Client: The target is an EVE domain-containing protein from unclassified Candidatus Bathyarchaeota.

Target sequence: MPKTEGYILRIATKEWVKQVFDMAIYYTSARRKWKVGQTIIFVHKTNVGDAVVGYGKIGNVYSFDELSEEEKRYCEMHGWKKALEFTYVVNFGNPLPLRNTFLKELKLRGKTLHSFPLSKEQIDSIISKAEKMQKTKA

Starting minibinder: MFLFIFDVYLNGEWVPTFAIAADGSGEDFVEVLERIGSVIEGVDNYEIRIYDQGPDRRIPPKLLMVIRYKQ

Consultant: The structures and binding effects here are computed predictions that only experiments could confirm.

Client: What does Leu10Tyr + Asp28Phe + Val32Ile do to the binder?

Consultant: Leu10 rests against target Gln134 and Lys135. Asp28 forms a salt bridge with target Lys57, hydrogen-bonds to Thr87 and, like Val32, touches Tyr88. The mutant ranks far worse, with no reliable pose. Losing the aspartate's polar contacts may matter, but the three effects cannot be separated.

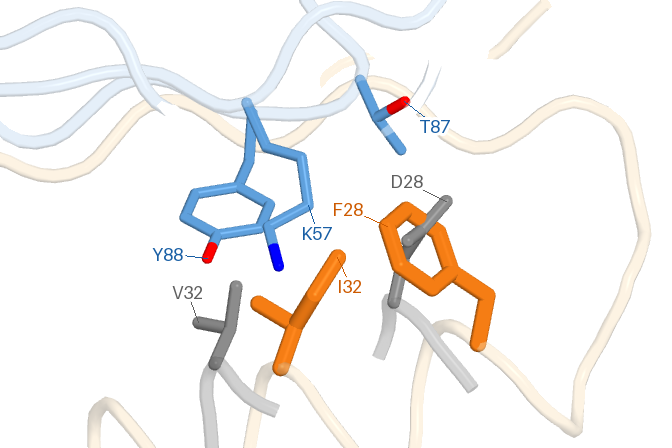
Asp28Phe + Val32Ile, with old side chains gray, new ones orange, and target Lys57, Thr87 and Tyr88 blue. Only one of the repeated predictions is pictured each time, with dashes for its possible hydrogen bonds; only those that persist from model to model count as bonds in the text.

Client: And Arg35Gln?

Consultant: Arg35, in the binder's first helix, pairs with target Glu131. Predicted affinity is much lower, and the binding mode becomes uncertain. Neutral glutamine cannot form a salt bridge, which suggests the starting design depends on this one.

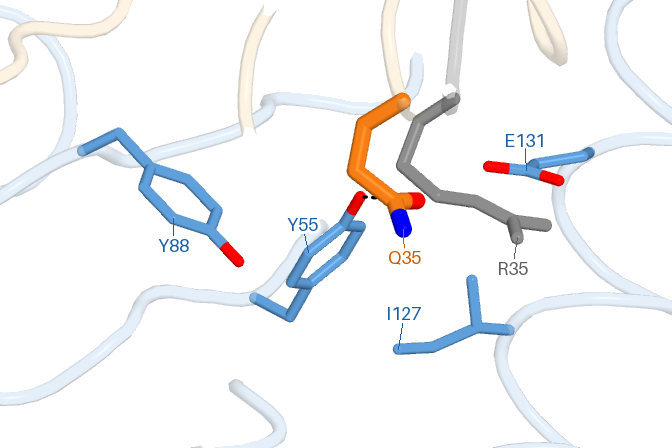
Arg35Gln beside target Tyr55, Tyr88, Ile127 and Glu131.

Client: How does Ala19Ser fare?

Consultant: Ala19, in the second strand, hydrogen-bonds backbone to backbone with target Val89. Serine is predicted to be advantageous, so this mutant becomes the template, the design on which further mutations are made. The bond persists, and binder Phe2 gains contact with target Asp22, Ala24 and Val89. Serine adds no contact itself, so it may subtly change how the binder sits.

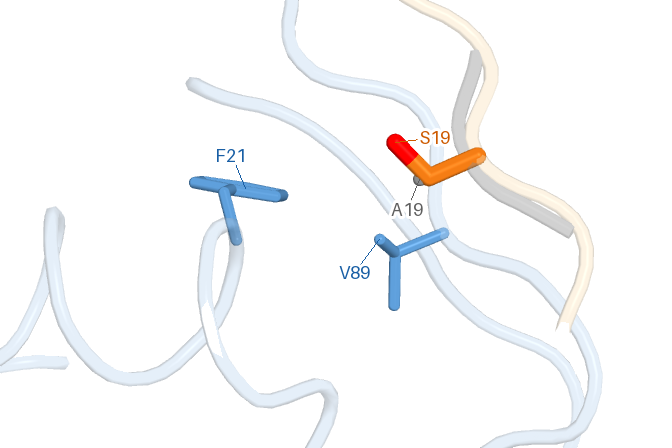
Ala19Ser near target Phe21 and Val89.

Client: What about Asn11Arg?

Consultant: This loop asparagine only grazes target Lys137. The mutant is expected to be a much weaker binder. Arginine brushes target Lys135, and binder Phe2 loses its new contacts. Repulsion from the lysines is possible, but such faint contacts do not explain so large a drop.

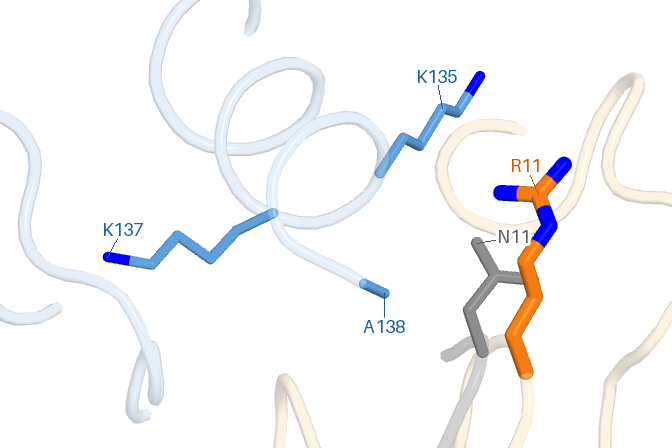
Asn11Arg with target Lys135, Lys137 and Ala138.

Client: What happens with Ser19Glu?

Consultant: Ser19 holds the backbone bond to target Val89. Glutamate is predicted to be severely damaging, leaving no dependable pose. Its negative charge may be unwelcome near target Asp22, or costly to bury beside Val89.

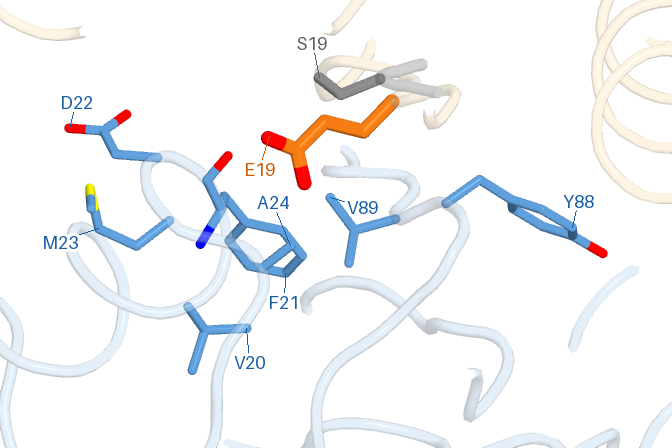
Ser19Glu overlaid on the template's pose, near target Phe21, Asp22 and Val89.

Client: And Glu41Asp?

Consultant: Glu41, in a loop, has a backbone hydrogen bond with target Lys135. Predicted affinity is about the same, and the template stays. The bond survives, so side-chain length seems unimportant.

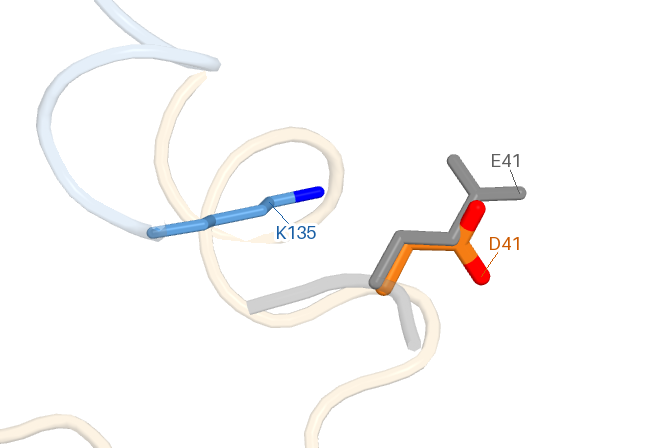
Glu41Asp beside target Lys135.

Client: What about Glu41Ser?

Consultant: This removes the charge from the same neighbour of target Lys135. It is predicted to be tolerated, without displacing the template. The bond again remains, as expected if the contact needs only the backbone.

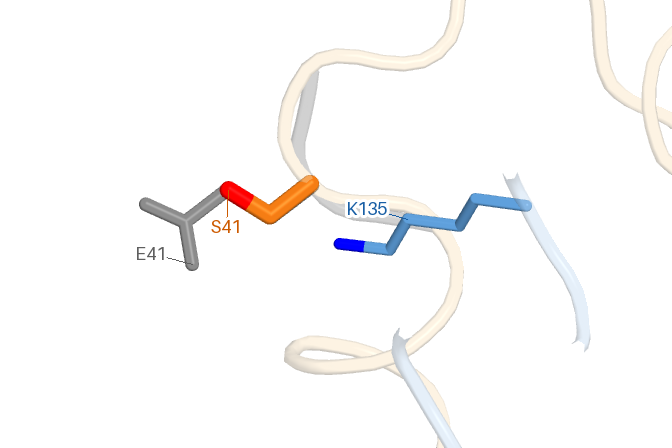
Glu41Ser beside target Lys135.

Client: How does Leu10His + Ala21Phe + Val39Ala compare?

Consultant: Leu10 touches target Gln134 and Lys135, Ala21 pairs its backbone with target Thr87 and nestles against it, and Val39 meets target Glu131. The mutant ranks far worse and cannot be placed reliably. Phenylalanine might crowd the strand pairing, while the other mutations reduce hydrophobic surface; any could be responsible.

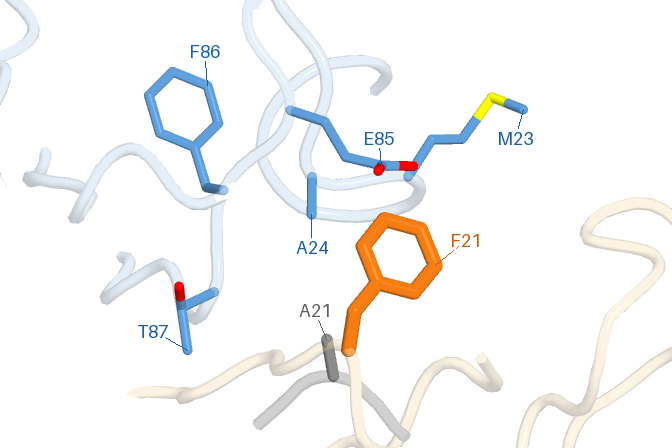
Ala21Phe among target Met23, Ala24, Glu85, Phe86 and Thr87.

Client: And Val15Ser + Phe18Pro + Glu31Arg?

Consultant: Val15 pairs its backbone with target Gly93, Phe18 lies against target Val90, and Glu31 bonds with target Lys57 and Tyr88. Predicted affinity is far lower, with no convincing pose. Proline lacks a backbone NH and may distort the strand, while arginine puts a positive charge near Lys57. No single mutation can be blamed.

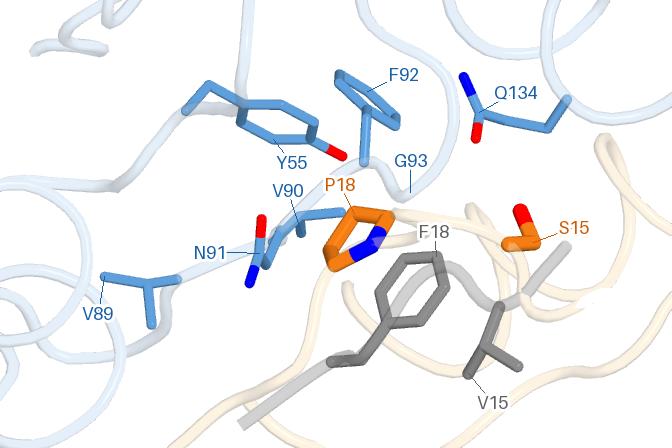
Val15Ser + Phe18Pro overlaid on the template's pose, near target Tyr55, Val90, Gly93 and Gln134.

Client: What does Pro16Ala do?

Consultant: Pro16, in the second strand, lightly touches target Asn91, Phe92, Gly93 and Gln134. This mutant is expected to be a much stronger binder and becomes the template. Alanine itself makes little contact, but binder Glu13 now hydrogen-bonds to target Asn94, and binder Trp14 settles against target Asn91 and Phe92. Removing proline's ring probably lets the strand align better with the target's.

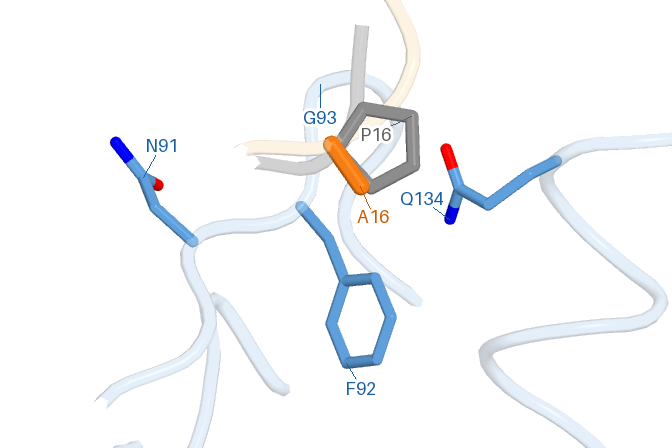
Pro16Ala alongside target Asn91, Phe92, Gly93 and Gln134.

Client: What about Met1Phe + Leu3Gln + Gly24Ala?

Consultant: Met1 and Leu3, at the binder's N-terminal end, have no consistent target contact, and loop residue Gly24 skims target Thr87. The mutant ranks better, and all three mutations enter the template. The new residues touch the target only lightly. Binder Ile20 gains contact with target Tyr88, while binder Phe2 leaves target Phe21, Asp22 and Ala24. That suggests a small repositioning, though which mutation helps is unclear.

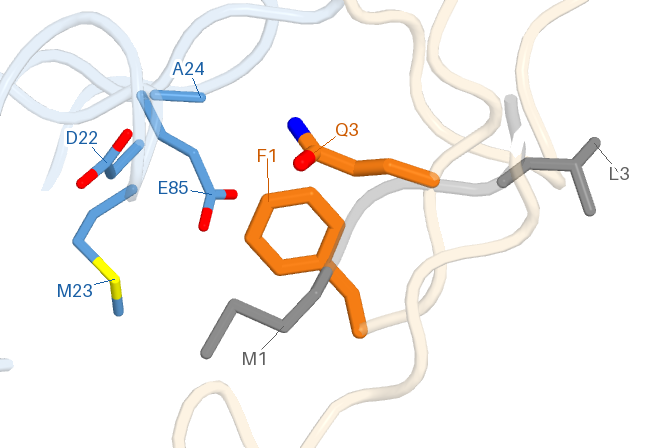
Met1Phe + Leu3Gln near target Asp22, Met23, Ala24 and Glu85.

Client: And Phe1Arg + Gln3Asp + Phe18Leu?

Consultant: Phe1 grazes target Met23 and Ala24, Gln3 grazes target Asp22 and Ala24, and Phe18 meets target Val90. The ranking is essentially unchanged, so the template stays. Arg1 hydrogen-bonds to the backbone of target Phe86, Asp3 has no lasting contact, and Leu18 still reaches Val90. Binder Glu31 and Arg35 add packing against target Tyr88 and Glu131, respectively. Extra contacts need not raise predicted affinity.

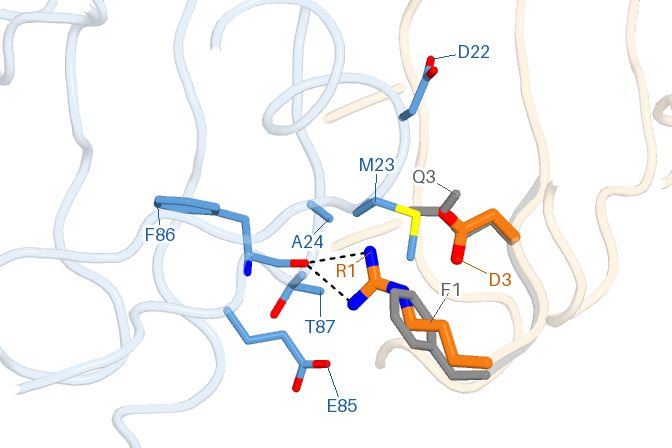
Phe1Arg + Gln3Asp near target Asp22, Met23, Ala24 and Phe86.

Client: How does Ser19Leu fare?

Consultant: Ser19 still pairs its backbone with target Val89. Leucine is predicted to be tolerated but is not carried forward. It keeps the bond and leans on Val89, while binder Asp28 gains contact with target Tyr88. Since a larger residue fits, glutamate's problem is more likely charge than size, although the templates differ.

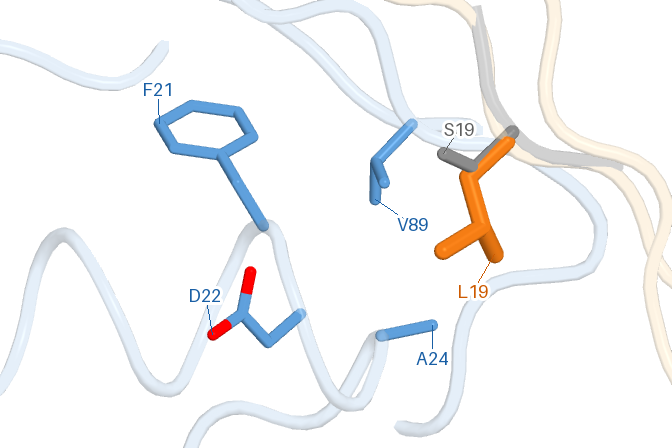
Ser19Leu among target Phe21, Asp22, Ala24 and Val89.

Client: What happens with Ser38Arg?

Consultant: Ser38, in the first helix, hydrogen-bonds to target Glu131 and has a backbone bond with Lys135. Predicted affinity holds level, and the template stands. Arginine keeps the backbone bond but trades the other for packing. Binder Arg35 gains a salt bridge to target Asp124 and contact with Glu131, while binder Val43 loses target Lys135. These changes may cancel.

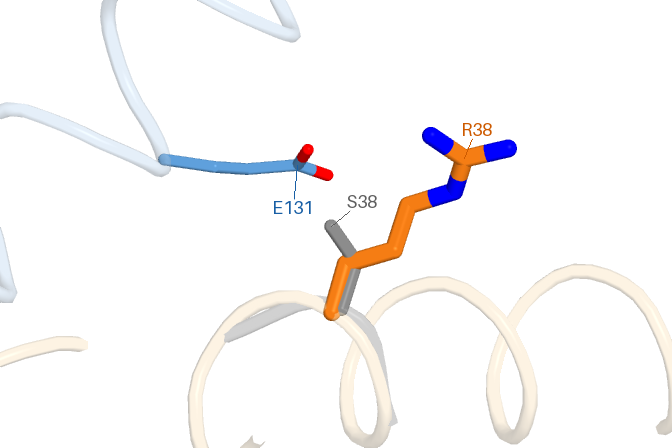
Ser38Arg beside target Glu131.

Client: And Phe18Ile + Glu31Ser + Arg57Ile?

Consultant: Phe18 touches target Val90, Glu31 bonds with target Lys57 and Tyr88, and binder Arg57 rests on target Met23. The mutant ranks about the same and is not adopted. Both isoleucines preserve the packing. Ser31 loses the salt bridge and hydrogen bond, while binder Asp28 gains contact with target Tyr88. Glu31 therefore looks dispensable, unless the other changes compensate.

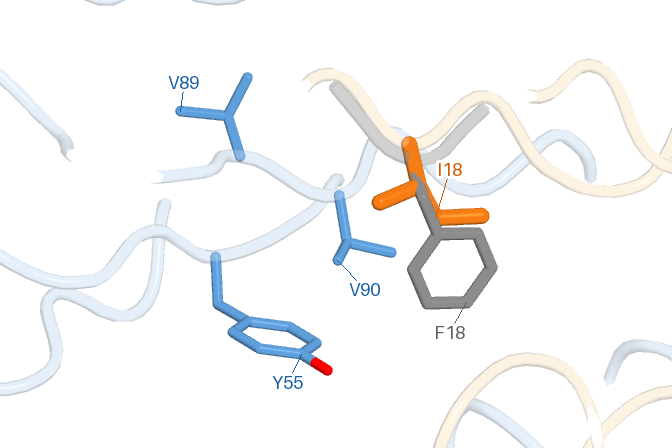
Phe18Ile near target Tyr55, Val89 and Val90.

Client: What about Asn11Gln?

Consultant: In this template, Asn11 just reaches target Ala138. The mutation is predicted to be neutral, so the template is kept. Glutamine sits more closely against Ala138. Its tolerance fits the idea that arginine's charge or bulk is unfavorable here, though that result comes from an earlier template.

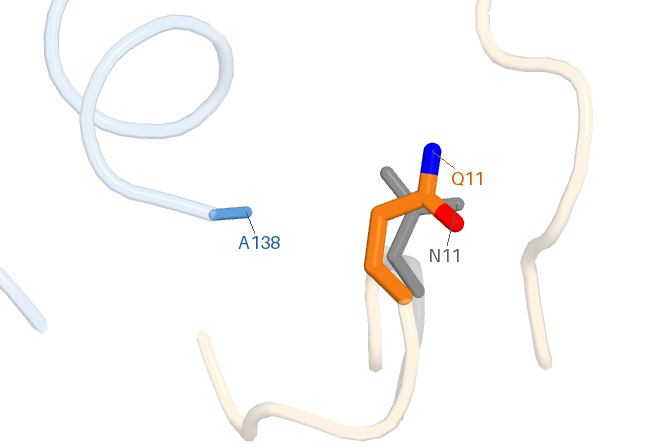
Asn11Gln beside target Ala138.

Client: And Val43Ile?

Consultant: Val43, in a loop, lies against target Lys135. The mutant is expected to bind about equally well, leaving the template unchanged. Isoleucine makes the same contact, so its extra carbon apparently adds little.

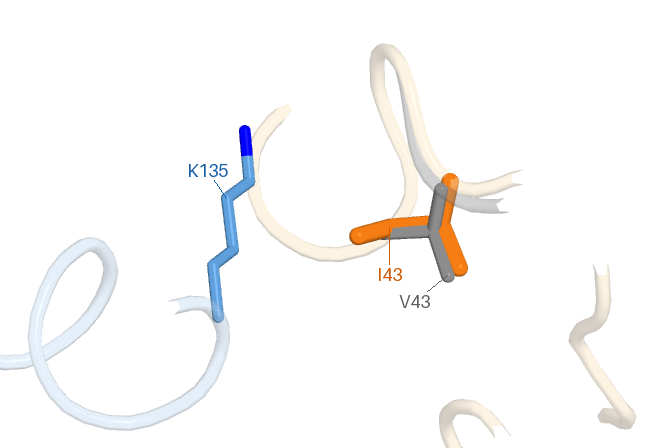
Val43Ile beside target Lys135.

Client: Which design ranks best overall?

Consultant: The template carrying Met1Phe + Leu3Gln + Pro16Ala + Ala19Ser + Gly24Ala. It ranks far better than the start, and its interface is predicted with confidence.

Its sequence: FFQFIFDVYLNGEWVATFSIAADASGEDFVEVLERIGSVIEGVDNYEIRIYDQGPDRRIPPKLLMVIRYKQ

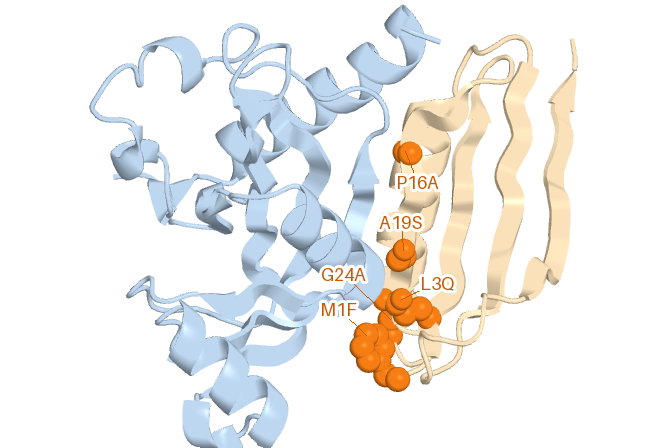
The final complex, with the target pale blue, the binder pale orange and side chains that differ from the start as orange spheres.

Client: So what does this target want from a binder?

Consultant: The predictions favor a regular strand pairing with the target's own: binder Val15, Thr17, Ser19 and Ala21 bond through their backbones to target Gly93, Asn91, Val89 and Thr87, respectively. Alanine suits position 16 far better than proline. Position 18 accepts phenylalanine, leucine or isoleucine against target Val90, and position 19 takes uncharged serine or leucine. Binder Trp14 and Ile20 add hydrophobic packing, and Glu13 a hydrogen bond.

On the helix, the favored design places acidic Asp28 by target Lys57, and nonpolar Val32 and Val39 against target Tyr88 and Glu131. Binder Arg35 seems worth keeping, although its original salt bridge is absent from the final model. Binder positions 38, 41 and 43 tolerate the substitutions tried.

The predictions argue against proline in the pairing strand, glutamate at 19, arginine at 11 and glutamine at 35. Bulky aromatics at 21 or 28 are also suspect, but that evidence comes only from combined mutations.